# Residue replacements in a minibinder against a Rhodobacterales thioesterase domain-containing protein

The target is a thioesterase domain-containing protein from Rhodobacterales.

Target sequence: MTAPPPPIVPHVQDSFVRQSMMRTIEATLLAAADGICVIRAPIGPGMRQQHGAGHAGLAFTLGDTAAGYAALSLLPPEREVMTAEIKINLLAPAIGDWLEARGEVIRAGRRLIVIRADVWALNGDQRKGIALMQGTMIPVDPA

Starting binder sequence: MSAADRRARARLRRLARQLRDMGHSNEDILRVWAEYFAPGYAGNPARAREILEDVLRELDEEDA

All structures and binding outcomes described here come from computational prediction, not measurement.

## R11Y and P39R

For R11Y with P39R, predicted binding is far lower than for the parent (the best design so far, here the starting one). In binder helix 1, R11 forms a salt bridge with target D34, lies against it and hydrogen-bonds to its backbone, while P39 in helix 2 only grazes target R102. The mutant cannot be placed reliably on the target. Tyrosine's lack of positive charge is a plausible cause, but the two replacements are not separated.

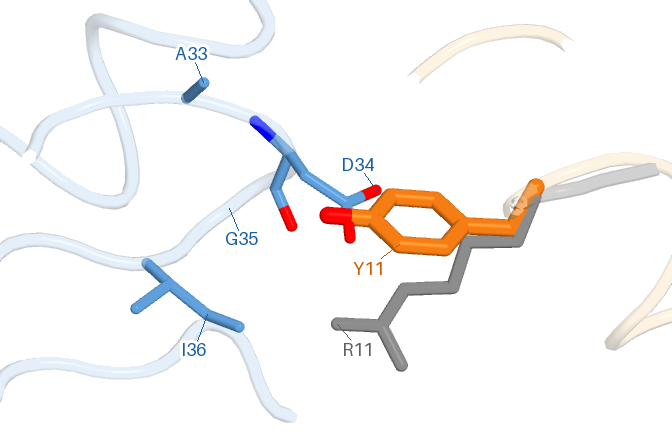
R11Y overlaid on the parent's pose, with the old side chain in gray, the new one in orange and target A33, D34, G35 and I36 in blue. Throughout, dashed lines are the polar contacts of just the one model drawn; the description keeps to bonds found in a majority of the models.

## D28E

Of the two, the parent and the D28E mutant, the better predicted binder is the parent. Aspartate and glutamate at this helix 2 position both rest against target P4. The replacement keeps the charge and adds one methylene, and the contacts do not explain the loss.

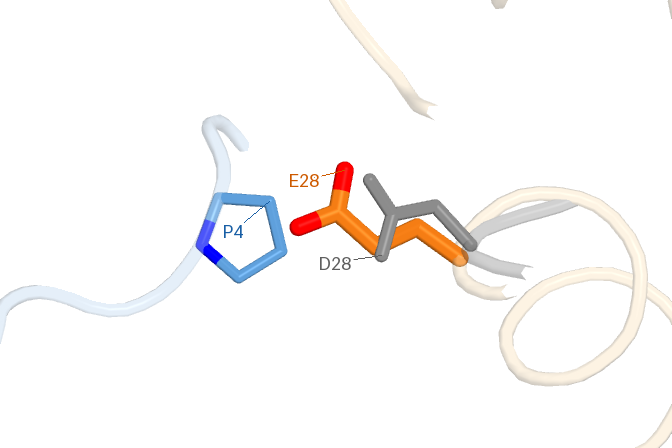
D28E beside target P4.

## R11K and P39G

The predicted affinity conferred by R11K with P39G trails that of the parent. No dependable bound structure emerges. Lysine keeps the charge but lacks arginine's branched guanidinium group, which may be needed to engage both the side chain and backbone of target D34. Glycine could also loosen binder helix 2.

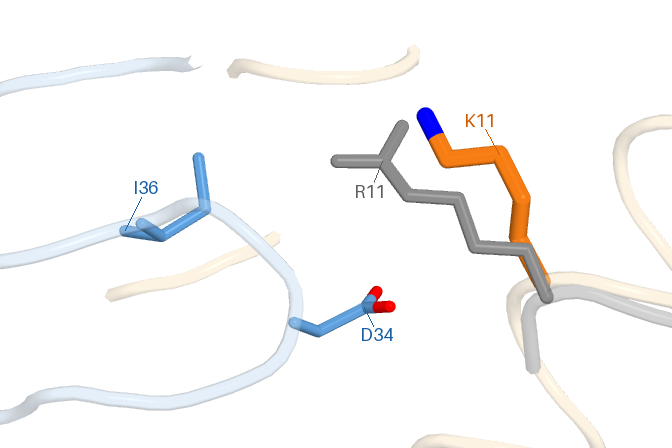
R11K near target D34 and I36.

## G40S

Following G40S, the binder is predicted to hold the target more tightly. G40, in helix 2, makes only glancing contact with target I36, R102 and E104. Serine adds a hydroxyl and forms hydrogen bonds with R102 and E104, two charged strand residues, which may account for the gain. This mutant becomes the parent.

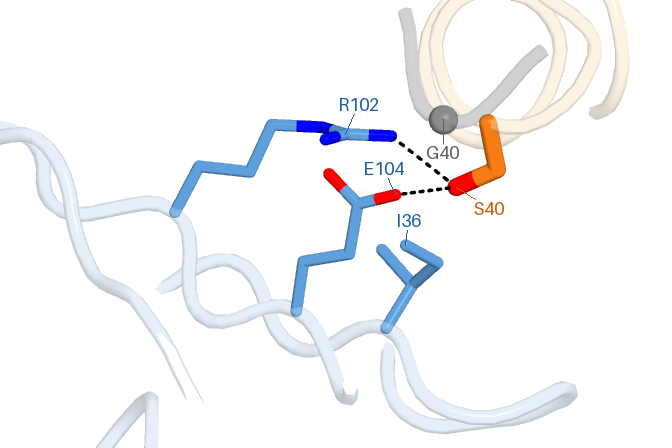
G40S with target I36, R102 and E104.

## M22Q and E27R

Versus the parent, the M22Q/E27R mutant is predicted to be much the weaker binder. M22 in helix 1 lies against target I8 and V9, whereas E27 in helix 2 has no consistent partner on the target. The mutant's position is unresolved. Polar glutamine probably suits these aliphatic residues less well than methionine does, although the charge reversal could also contribute.

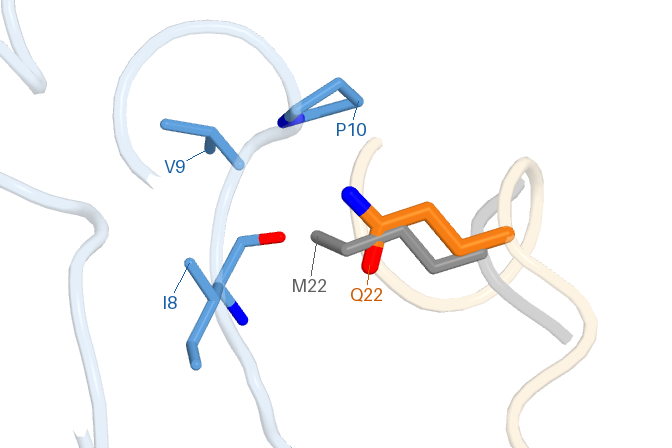
M22Q overlaid on the parent's pose, near target I8, V9 and P10.

## M22Q and A42P

If M22Q and A42P are applied, binding is expected to go down sharply. The binder's loop residue A42 makes no lasting contact, but proline could constrain its backbone. Again no convincing complex forms. Two large losses sharing M22Q suggest that hydrophobic contact with target I8 and V9 matters, though neither isolates it.

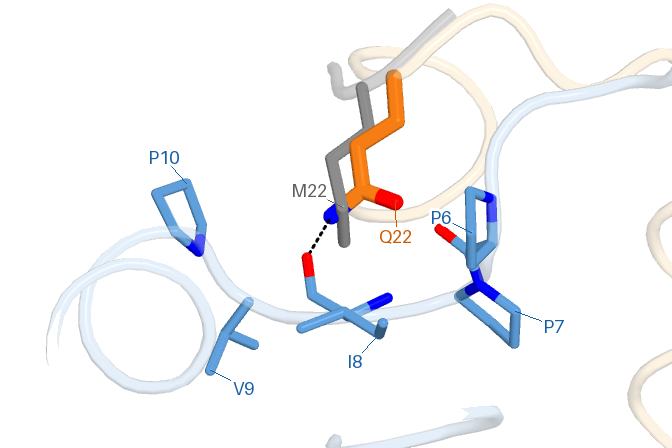
M22Q alongside target residues P6 to P10.

## H24F and S40A

For H24F with S40A, predicted binding is higher. In the loop between binder helices 1 and 2, H24 touches target P5 and hydrogen-bonds to its backbone. F24 gives up that bond but contacts both P5 and P7, consistent with the tendency of aromatic rings to stack on proline. A40 loses serine's hydrogen bonds and only brushes target I36, R102 and E104. Better nonpolar packing may outweigh the lost bonds, but the individual effects are unknown. Both replacements are carried forward.

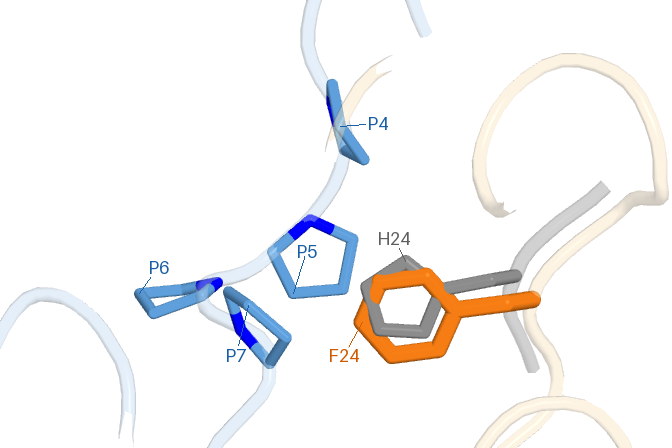
H24F with target P4, P5, P6 and P7.

## R31I and F37V

Between the parent and the R31I/F37V mutant, the better predicted binder is the parent, by a wide margin. Both positions lie in helix 2. R31 has no persistent contact in this parent, while F37 sits against target P7, A33, D34 and I36. The mutant has no well-defined binding mode. Valine is probably too small to span that surface, and two new β-branched residues may also weaken the helix.

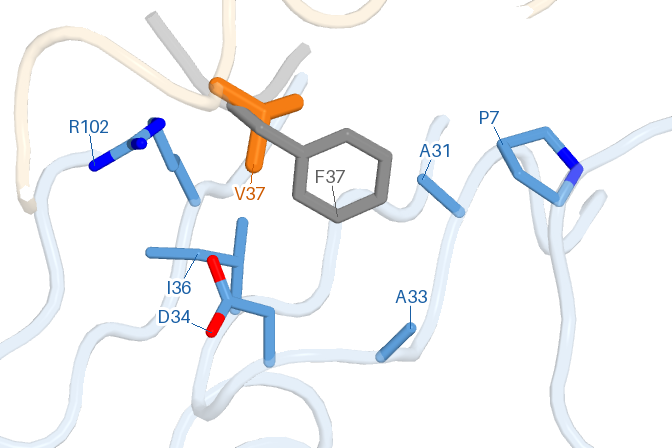
F37V overlaid on the parent's pose, among target residues including P7, A33, D34 and I36.

## A4S and E27R

The predicted affinity conferred by A4S with E27R exceeds that of the parent. Binder position 4, in helix 1, makes no regular contact as alanine or serine. At position 27, arginine's long side chain gains a contact with target M1 that glutamate lacks. This is the more visible explanation, though A4S cannot be excluded. The result also shows that E27R can be tolerated, strengthening the case against M22Q. Both replacements enter the parent.

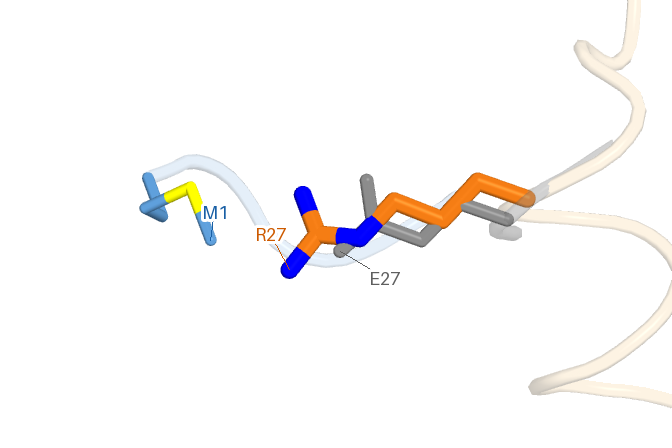
E27R beside target M1.

## R11I

Following R11I, the binder is expected to bind far less tightly. Isoleucine's short, nonpolar side chain can supply neither the salt bridge nor the hydrogen bond to target D34, and the mutant's placement is uncertain. As a single replacement, it ties the loss directly to binder position 11.

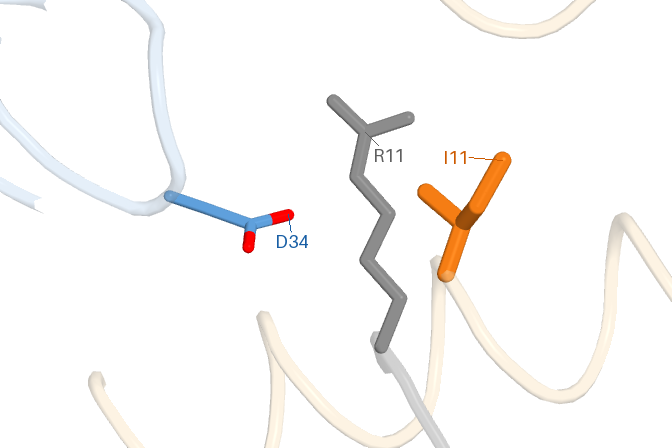
R11I near target D34.

## F24Q and R27E

Versus the parent, the F24Q/R27E mutant is modelled as a much weaker binder. Q24 contacts target P5 and hydrogen-bonds to its backbone, as histidine does, but loses P7. E27 loses target M1. The recovered hydrogen bond apparently fails to compensate for reduced packing along the target's N-terminal segment.

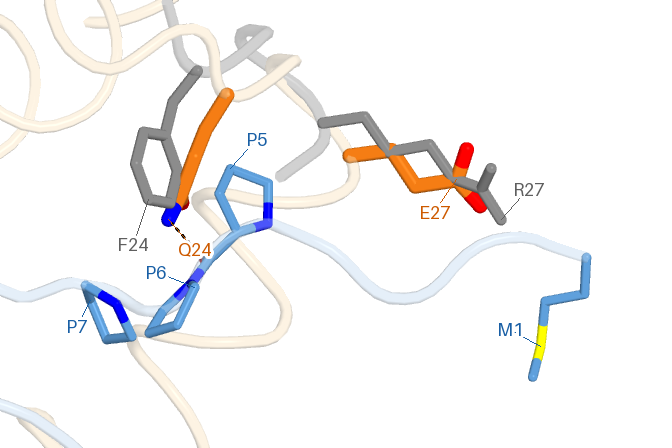
F24Q and R27E with target M1, P5, P6 and P7.

## L15E

If L15E is applied, predicted binding falls steeply. L15, one turn from R11 in helix 1, rests against target D34, and the mutant yields no trustworthy arrangement. A carboxylate here would probably repel D34, and it may also disturb the binder's own helix packing.

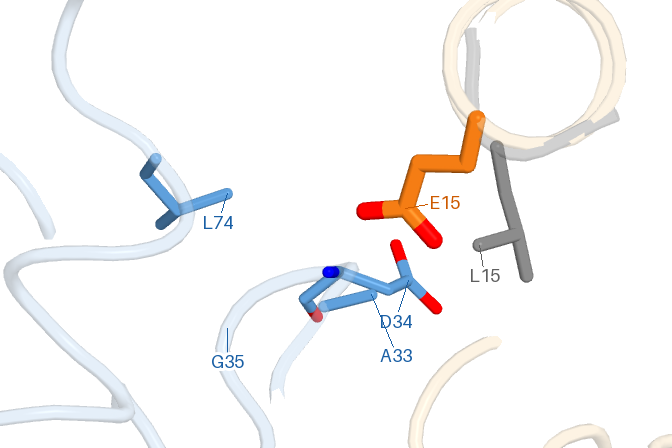
L15E overlaid on the parent's pose, near target A33, D34, G35 and L74.

## R27V and F37T

For R27V with F37T, computed binding is far lower. The replacements shorten both the side chain that reaches target M1 and the one that spans target P7, A33, D34 and I36. The mutant cannot be positioned with confidence. As with F37V, a small β-branched residue seems a poor substitute for the ring, although both mutants carry a second replacement.

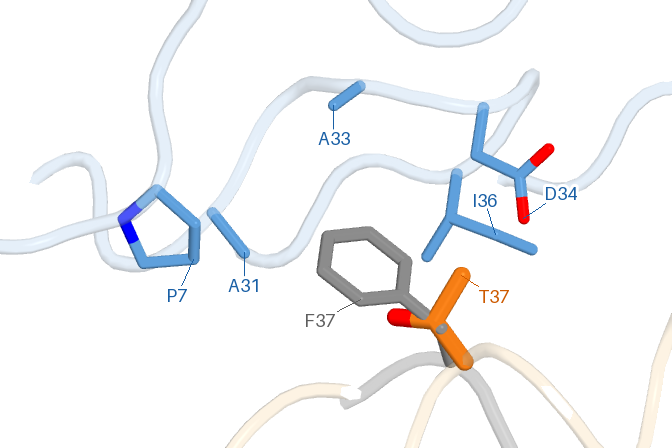
F37T overlaid on the parent's pose, with target P7, A31, A33, D34 and I36.

## R11K

Of the parent and the R11K mutant, the parent is by far the better predicted binder. K11 forms a salt bridge with target E104 in place of arginine's contacts with D34. Binder F37 also loses its contact with D34, and binder Y41 loses its hydrogen bond to it. Positive charge alone thus appears insufficient, and arginine may organize the surrounding interface.

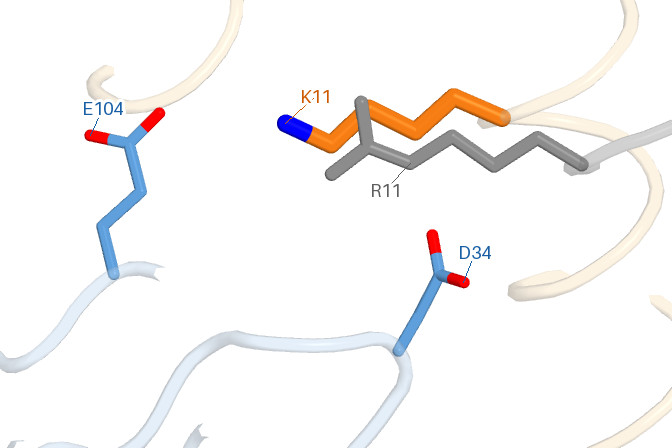
R11K with target D34 and E104.

## Y41F

The predicted affinity conferred by Y41F falls far short of the parent's. Y41 in helix 2 hydrogen-bonds to target D34. Phenylalanine keeps the ring and removes only the hydroxyl, yet no reliable complex is obtained. That hydrogen bond therefore seems central to recognizing D34.

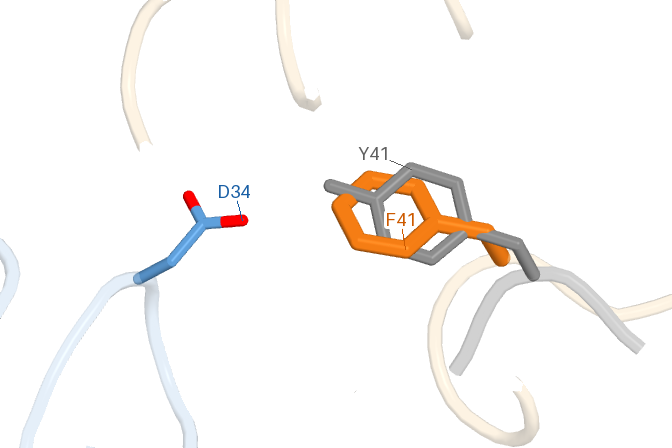
Y41F near target D34.

## R11A and F24L

Following R11A and F24L, the binder is predicted to bind much less tightly. Alanine removes the group that pairs with target D34, and leucine removes the flat ring lying against target P5 and P7. The mutant's contacts cannot be established. The single replacements of R11 suggest that its loss could suffice, leaving the effect of leucine unknown.

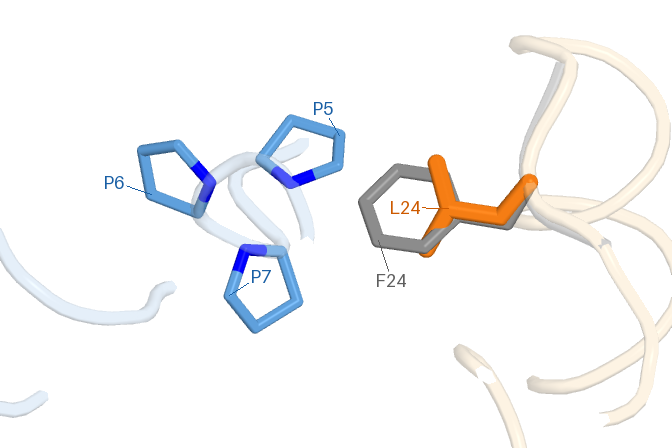
F24L overlaid on the parent's pose, beside target P5, P6 and P7.

## R11Y and R31L

Versus the parent, the R11Y/R31L mutant is expected to be far the weaker binder. In this parent, binder R31 touches target P4, so both replacements alter interface residues. No credible bound orientation is found. Losing arginine's hold on target D34 is the likeliest cause, consistent with every other replacement of R11, but R31L may add to it.

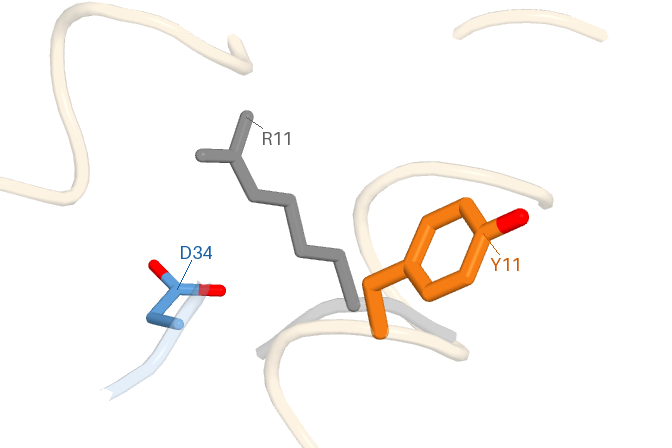
R11Y overlaid on the parent's pose, near target D34.

## The resulting design: A4S, H24F, E27R and G40A

The best design overall is the one produced by A4S with E27R. It also carries H24F and, by way of serine, G40A. Its interface is modelled with confidence, and its predicted binding is far stronger than that of the starting design.

Final binder sequence: MSASDRRARARLRRLARQLRDMGFSNRDILRVWAEYFAPAYAGNPARAREILEDVLRELDEEDA

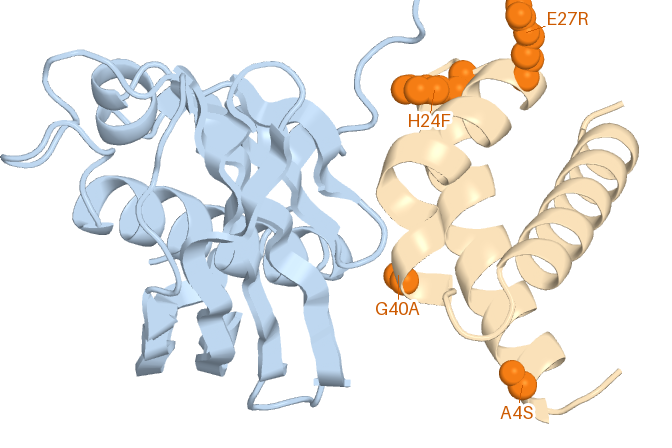
The final complex, with the target in pale blue, the binder in pale orange and the side chains that differ from the start as orange spheres.

## What the predictions favor

The predictions favor a binder that surrounds target D34, with arginine at binder position 11 for the salt bridge and backbone hydrogen bond, tyrosine at 41 for its hydroxyl, and leucine at 15 for packing. Single replacements support each choice. Even the conservative R11K and Y41F are strongly disfavored, as is glutamate at 15.

They also favor nonpolar coverage of the target's proline-rich N-terminal segment. Binder L19, F24, V32, Y36 and F37 gather around target P7, while binder M22 covers target I8, V9 and P10. Y36 and F37 extend onto the target's strands, and Y36 makes a backbone hydrogen bond with target R102. Phenylalanine at 24 and 37 and methionine at 22 appear preferable to smaller or more polar residues, although that evidence comes from paired replacements. Replacements of L19, V32 and Y36 are untested.

At the margins, the favored binder has arginine at 27 reaching target M1, aspartate rather than glutamate at 28, and a small residue at 40, where serine and alanine each occur in an improved design. The predictions most consistently disfavor disturbing the polar contacts to target D34 or thinning the hydrophobic cover over target P7 to V9.